User: The target is the divalent-cation tolerance protein CutA, from Pseudomonadota.

Target sequence: MTASIIYVTVGDQKEAHLIASTIVEERLVSSVNIVDSVRSYYWWSSDVQQREEFLLIAKTRTTGVDAAIERIRAIHSYECPCIVSWPIGKGNKDYLEWIGRETEGTEMG

Starting binder: PPRLKPKEELRRDYAALIAYYAGRSIRILRPAYDFTDFLAGEDPEYREVYLDLRALAQRAIEAAEAQ

Predicted structure:
């Protein structure tokens, strides 16, 4: 079993909570951290703009990443949201095993 | 700011979420209500869509609580 991080930014705190609660409830991810304030810089309308956003860091088994991303995209209010992932290289073995147990496909909500 | 989904896509996606959790878990219906309630007050362009979704979430919550 291999685990991965899913990294999501959202523009609204209530949306962050909706996404986080949904994907945990559905066992698509084992847990989500929400960082309430990140400063985003990005190109928009030919200018660099900035705004405060909210960051979700979710953990799941790597084989479940595509399903989790699709669900997050469906809930996310942006047309082209930042939803990306990368594998966890090394970690606490017991924690990585817990991620796998909590995201097995037998708990479809 | 990044563009929001087209109104009909937002309506469809959120209505499907609410319908899925109607009769399953109030834990998701309350956050769905809170989000749509907040944005109905903050986004004049999308207000009608968010008010419709808020009403749908509220009815689902009321139905779940009546059981």
């Amino acid at each position: 079993m291999t685990a991965s991080i899913i990294y999501v930014t959202v523009g609204d705190q209530k949306e962050a909570h909706l996404i986080a609660s949904t994907i945990v409830e559905e066992r698509l991810v084992s847990s989500v951290n929400i960082v309430d304030s990140v400063r985003s810089y990005y190109w928009w309308s030919s200018d660099v703009q900035q705004r405060e956003e909210f960051l979700l860091i979710a953990k799941t088994r790597t084989t479940g990443v595509d399903a989790a991303i699709e669900r997050i995209r469906a809930i996310h209010s942006y047309e082209c949201p930042c939803i990306v992932s990368w594998p966890i290289g090394k970690g606490n073995k017991d924690y990585l095993e817990w991620i796998g147990r909590e995201t097995e496909g037998t708990e479809m909500g | 700011p990044p563009r929001l989904k087209p109104k009909e896509e937002l309506r469809r996606d959120y209505a499907a979420l609410i319908a899925y959790y109607a009769g399953r878990s109030i834990r998701i219906l309350r956050p769905a209500y809170d989000f749509t309630d907040f944005l109905a007050g903050e986004d004049p362009e999308y207000r009608e869509v968010y008010l419709d979704l808020r009403a749908l979430a509220q009815r689902a919550i009321e139905a779940a609580e009546a059981q």

Reply: All structures here are computer models, and every effect on binding is predicted from them, not measured.

User: What happens with alanine 32 to isoleucine and phenylalanine 38 to asparagine, in the binder's second helix?

Reply: This mutant comes out ahead in the prediction and becomes the parent. Ile32 packs against target Leu18, which alanine hardly reached. Asn38 keeps phenylalanine's contact with target Lys14 and hydrogen-bonds to target Asp12. Both suit their neighbours, so either could be responsible.

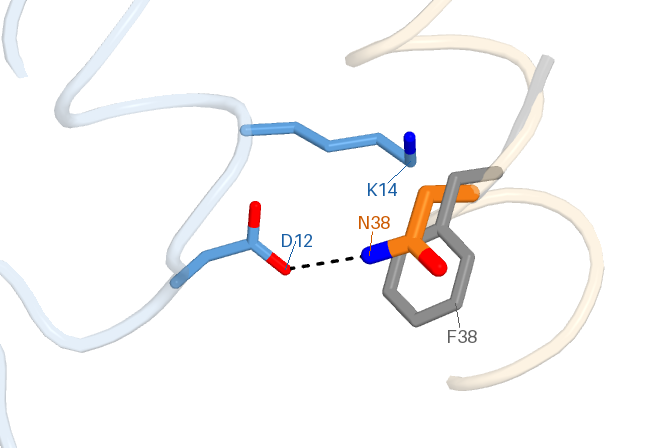
Phenylalanine 38 to asparagine beside target Asp12 and Lys14, with the old side chain gray, the new one orange and target residues blue. Each close-up shows one of several predicted models, with close polar atoms joined by dashes; the description keeps to bonds found in a majority of the models.

User: What about aspartate 13 to arginine, tyrosine 33 to arginine and leucine 39 to glutamine?

Reply: Predicted affinity increases, and all three are kept. In the first helix, the longer Arg13 reaches target Ala74, perhaps offsetting its proximity to the positive target Arg73. Position 33 has no lasting target contact either way, and Gln39 only grazes target Asp12, where leucine packed.

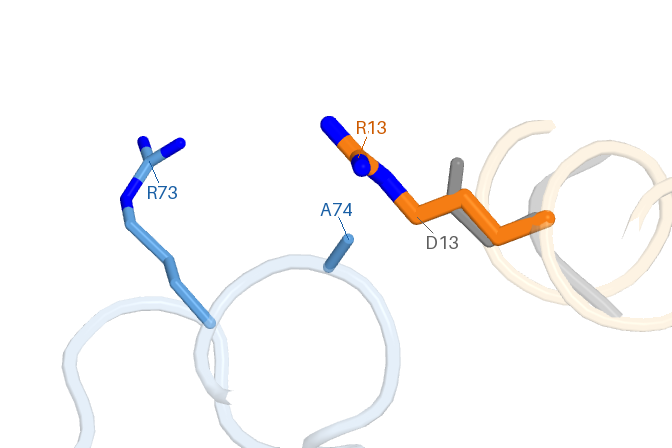
Aspartate 13 to arginine, with target Arg73 and Ala74.

User: And tyrosine 21 to glutamate with asparagine 38 back to phenylalanine?

Reply: The pair is expected to hurt. Tyr21 lay against target Glu25 and Glu26 and hydrogen-bonded to the latter, whereas glutamate brings a negative charge to that acidic patch. Phe38 also gives up the hydrogen bond to target Asp12.

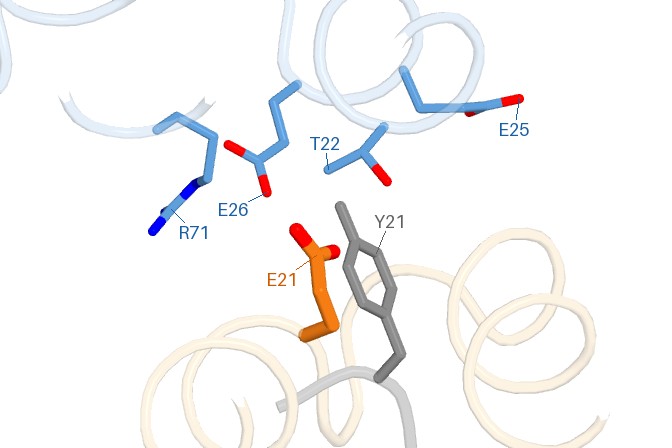
Tyrosine 21 to glutamate, with target Thr22, Glu25, Glu26 and Arg71.

User: How do leucine 10 to glycine and arginine 13 to lysine fare?

Reply: They come out behind in the prediction. Lys13 hydrogen-bonds to the target backbone from Ala74 to His76, but binder Tyr14 loses its hold on target Ile75. Glycine removes Leu10's packing on target Ser77 and may also loosen the first helix.

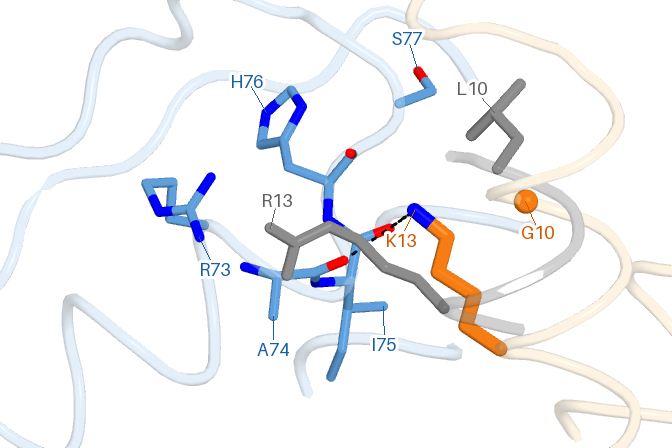
Arginine 13 to lysine and leucine 10 to glycine, with target Arg73 through Ser77.

User: What do proline 2 to alanine and phenylalanine 35 to tryptophan do?

Reply: Predicted affinity decreases. In the binder's opening loop, Ala2 keeps target Tyr78 but trades Tyr42 for Arg51. Trp35 hydrogen-bonds to target Asp12 and reaches Ser77, yet loses phenylalanine's contact with Leu18, a hydrophobic pairing that may be worth more.

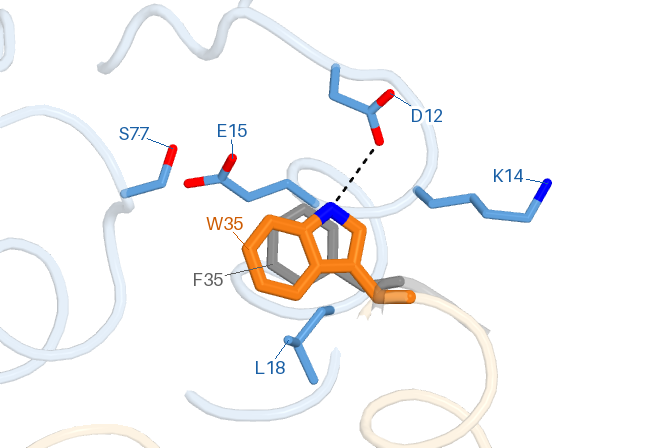
Phenylalanine 35 to tryptophan, with target Asp12, Lys14, Glu15, Leu18 and Ser77.

User: What about arginine 3 to lysine, tyrosine 20 to lysine, proline 31 to isoleucine and aspartate 34 to glutamate?

Reply: The set is predicted to be deleterious. Lys3 and Lys20 gain salt bridges to target Glu79 and Glu26, respectively, while Ile31 adds packing on target His17 and Glu34 on target Lys14. The cost may lie in Lys20 sitting near target Arg71, or in binder Pro2 and Phe35 losing target Tyr42 and Leu18.

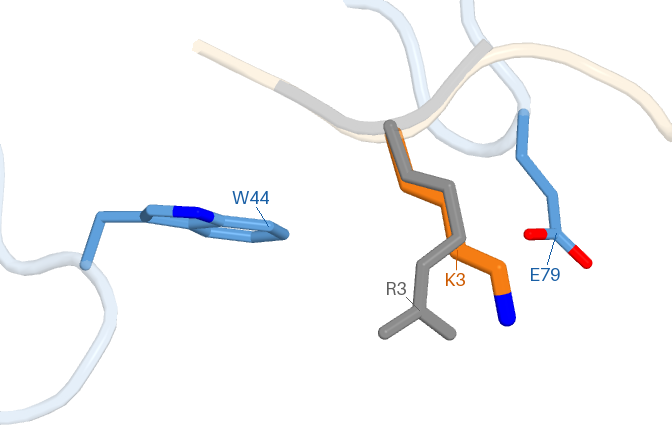
Arginine 3 to lysine, with target Trp44 and Glu79.

User: And arginine 3 to glutamate with proline 31 to alanine?

Reply: These are expected to help, and the mutant becomes the parent. The contacts hardly explain why: Glu3 keeps the packing on target Trp44 and the backbone hydrogen bond to Glu79, and Ala31 still rests on target Leu18. Alanine may simply suit the helix better than proline.

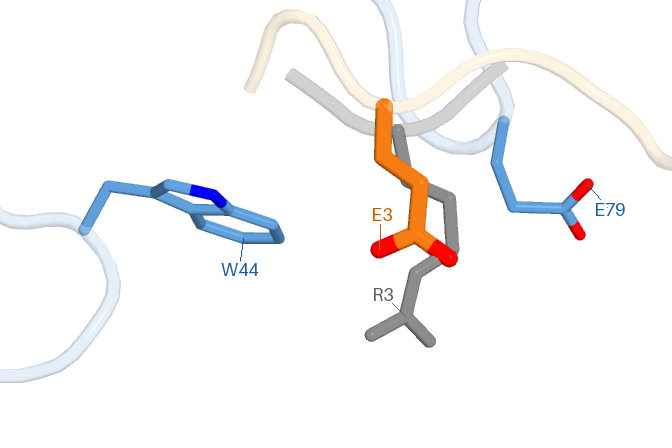
Arginine 3 to glutamate, with target Trp44 and Glu79.

User: What follows from isoleucine 32 to leucine, glutamine 39 to leucine and glutamate 42 to arginine?

Reply: Predicted affinity is about the same, so the parent stays. Leu32 meets target Leu18 as isoleucine did, and Leu39 packs against target Asp12. Arg42, late in the second helix, turns a repulsion with that aspartate into a salt bridge, without a net gain.

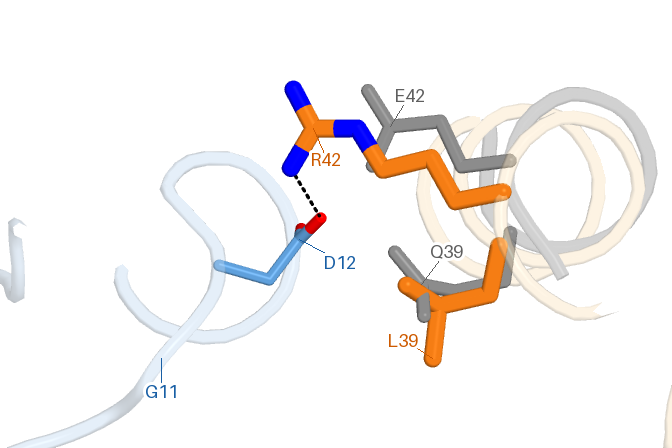
Glutamate 42 to arginine and glutamine 39 to leucine, with target Gly11 and Asp12.

User: How about arginine 13 to tryptophan, tyrosine 14 to arginine, tyrosine 21 to phenylalanine and isoleucine 32 to valine?

Reply: This mutant falls far behind in the prediction. It cannot be placed reliably on the target, so its contacts are unknown. The parent's Tyr14 and Tyr21 hydrogen-bond to the target's Ile75 backbone and Glu26, and replacing both might contribute, but no single mutation can be blamed.

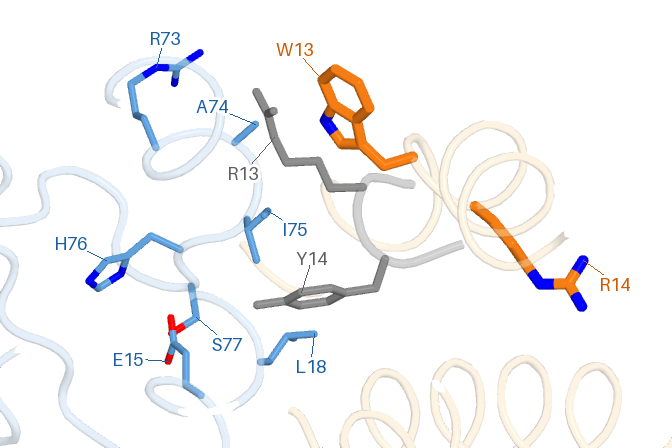
Arginine 13 to tryptophan and tyrosine 14 to arginine, laid onto the parent's pose near target Glu15, Leu18 and Arg73 through Ser77.

User: And arginine 11 to lysine with glutamate 42 to arginine?

Reply: The pair is predicted to be neutral and is not kept. Position 11 makes no lasting target contact with either residue. Arg42 again forms a salt bridge with target Asp12, while binder Phe35 loses contact with that residue.

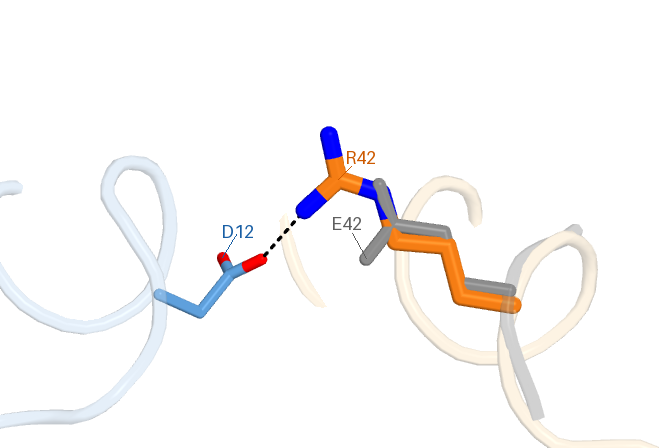
Glutamate 42 to arginine, with target Asp12.

User: What about proline 1 to lysine, proline 2 to alanine, glutamate 3 to serine and lysine 5 to alanine?

Reply: Predicted affinity drops. Backbone hydrogen bonds from positions 3 and 5 survive, but Ala5 cannot replace lysine's side-chain bonds to the target backbone at Arg73, His76 and Tyr78. Without the prolines, the loop only brushes target Tyr42, Arg51 and Tyr78, and position 1 largely leaves target Trp44. Backbone pairing alone seems insufficient.

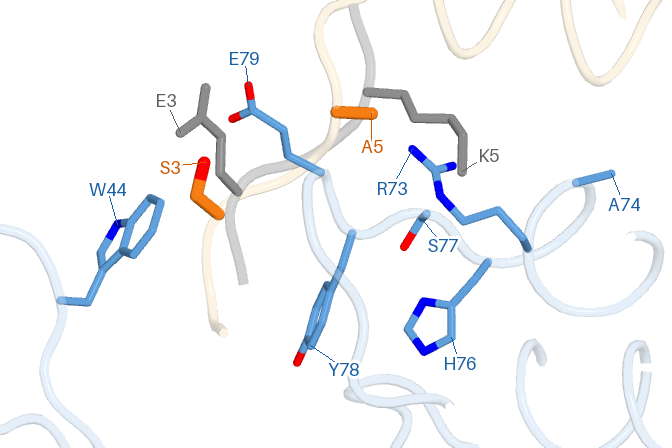
Lysine 5 to alanine and glutamate 3 to serine, with target Trp44, Arg73, Ala74 and His76 through Glu79.

User: What comes of proline 6 to glycine and tyrosine 21 to leucine?

Reply: They are expected to hurt badly. Leu21 loses tyrosine's packing on target Thr22 and Glu26, along with the hydrogen bond. Position 6 only skims target Glu79 either way, though glycine could loosen the loop, and binder Leu10 leaves target Ser77. Every mutant lacking Tyr21 has fared worse, which suggests it matters, although it never changes alone.

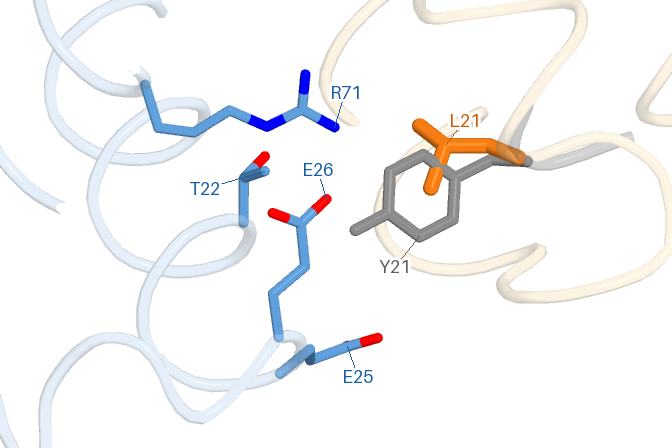
Tyrosine 21 to leucine, with target Thr22, Glu25, Glu26 and Arg71.

User: And tyrosine 20 to glutamate, glutamate 42 to arginine, aspartate 43 to asparagine and arginine 54 to lysine?

Reply: The set is predicted to be beneficial and carries forward. Where tyrosine made little contact, Glu20 forms a salt bridge with target Arg71, despite nearby Glu26. Arg42 now hydrogen-bonds to the target's Gly11 backbone, close to the like-charged Arg51. Binder Gln39 gains a hydrogen bond to target Asp12, while Ile32 leaves target Leu18. Positions 43 and 54 stay off the interface. Since earlier Arg42 mutants were neutral, Glu20 is a plausible but unproven contributor.

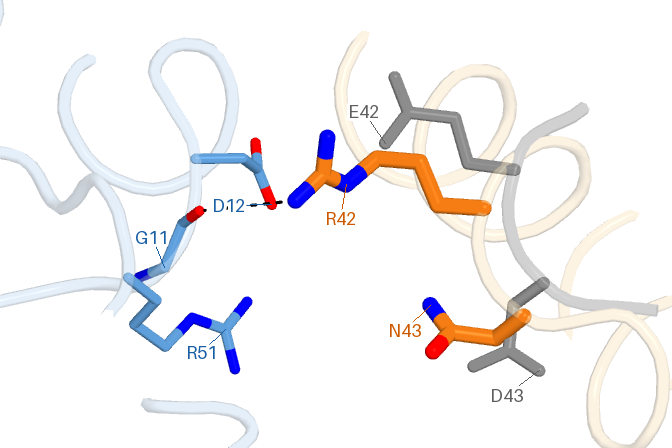
Glutamate 42 to arginine and aspartate 43 to asparagine, with target Gly11, Asp12 and Arg51.

User: What about glutamate 3 to lysine and aspartate 34 to glutamate?

Reply: The prediction is essentially unchanged, and the parent stays. Lys3 adds a salt bridge to target Glu79, and Glu34 adds one to target Lys14, with existing contacts intact. Such pairs may gain little if water already satisfies the charges.

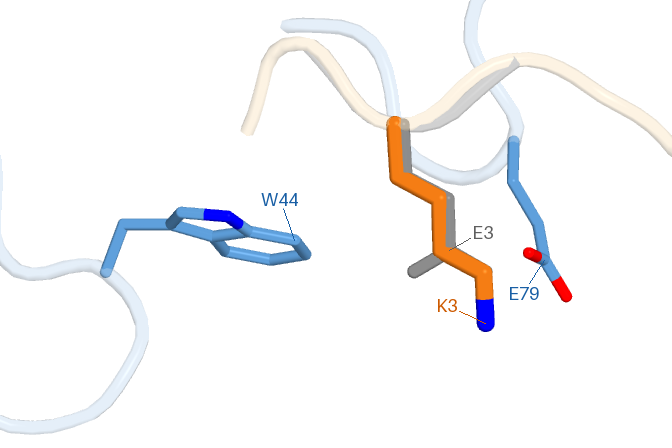
Glutamate 3 to lysine, with target Trp44 and Glu79.

User: How do arginine 13 to phenylalanine and tyrosine 50 to phenylalanine compare?

Reply: They come out ahead in the prediction, giving a new parent. Phe13 removes the positive charge beside target Arg73 and lies against target Ala74 and Ile75, nonpolar partners that suit its ring, though binder Tyr14 stops packing on Ile75. In the third helix, Phe50 loses only a faint contact with target Ser77, so Phe13 is the likelier cause.

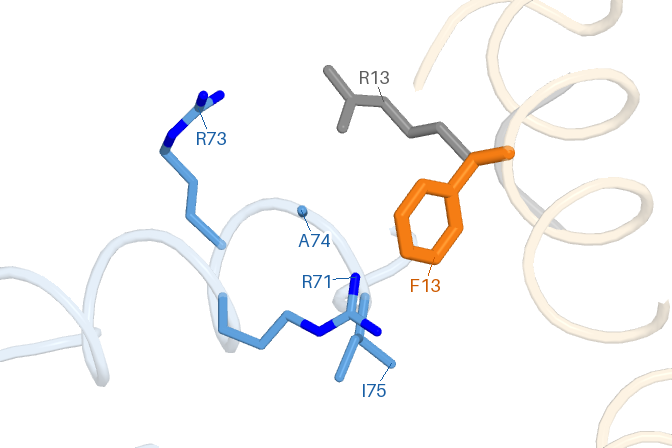
Arginine 13 to phenylalanine, with target Arg71, Arg73, Ala74 and Ile75.

User: And leucine 4 to asparagine with arginine 42 to histidine?

Reply: Predicted affinity decreases sharply. Leu4 packed against target Ser77 and Tyr78, which the polar asparagine only grazes. The shorter His42 loses arginine's contacts with target Gly11 and Asp12. Two separate parts of the interface thin out together, so their shares are unclear.

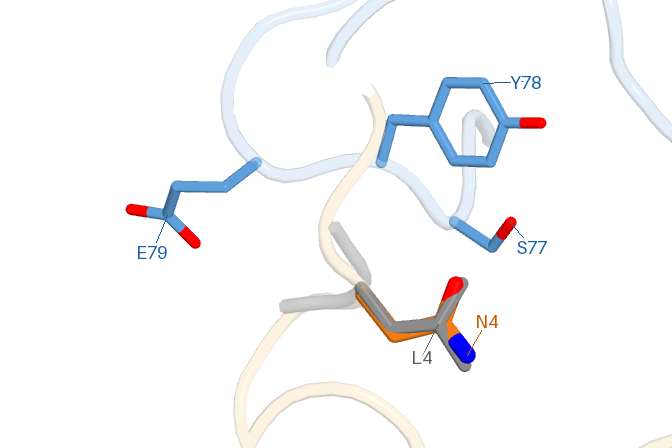
Leucine 4 to asparagine, with target Ser77, Tyr78 and Glu79.

User: What about proline 1 to tyrosine, proline 2 to tyrosine and phenylalanine 35 to lysine?

Reply: The combination is predicted to be deleterious. Tyr1 loses proline's snug contact with target Trp44 and Cys80, while Tyr2 trades target Arg51 for Glu53. Lys35 keeps phenylalanine's partners and adds a salt bridge to target Glu15 and a hydrogen bond to Ser77. Those gains apparently cannot offset losing the prolines, the aromatic ring, or both.

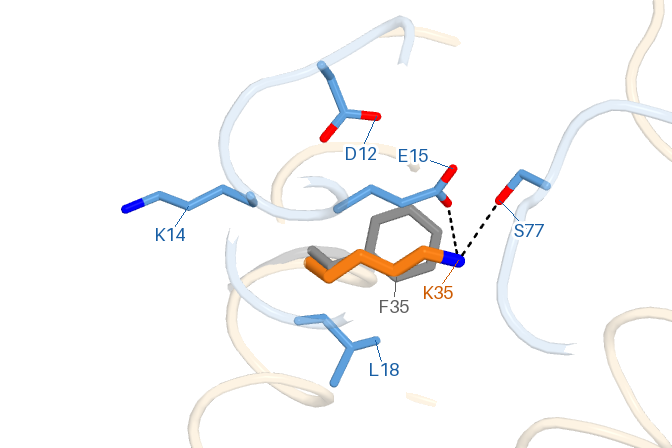
Phenylalanine 35 to lysine, with target Asp12, Lys14, Glu15, Leu18 and Ser77.

User: Which design is best overall?

Reply: The parent that gained Phe13 and Phe50. It comes out far ahead of the start in the prediction, with a confidently modelled interface.

Its sequence: PPELKPKEELRRFYAALIAEYAGRSIRILRAIRDFTDNQAGRNPEYREVFLDLKALAQRAIEAAEAQ

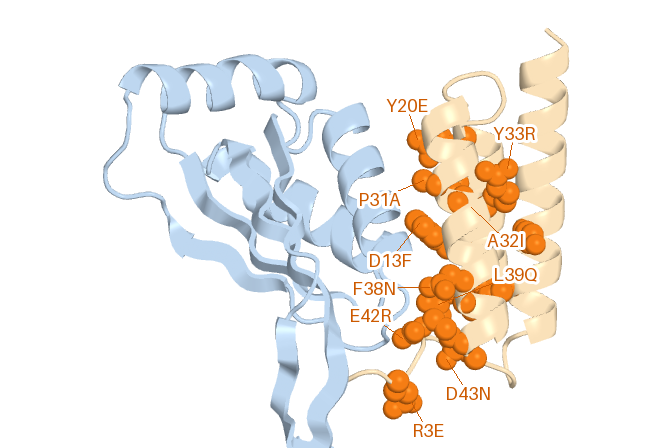
The final complex, with the target pale blue, the binder pale orange and side chains that differ from the start as orange spheres.

User: What does this target want from a binder?

Reply: Mutations always come in groups, so individual roles are inferences. The predictions favor an opening loop with Pro1, Pro2 and Leu4 packed across target Trp44, Tyr42 and Tyr78, and Lys5 bonding to the target backbone around His76. Position 3 pairs through its backbone and accepts either charge.

In the binder's first helix, they favor Leu10 on target Ser77, Phe13 and Tyr14 at Ile75, Glu20 facing Arg71, and Tyr21 bonded to Glu26. In the second, binder Arg27 and Ile28 meet target Glu25, and Ala31 and Phe35 cover Leu18, while the polar Asn38, Gln39 and Arg42 engage target Gly11 and Asp12.

They disfavor mutants that replace the opening prolines, Tyr21 or Phe35, or that strip the nonpolar side chains from positions 4 and 10. Extra salt bridges are often not enough to improve predicted binding, so avoid trading established packing for them.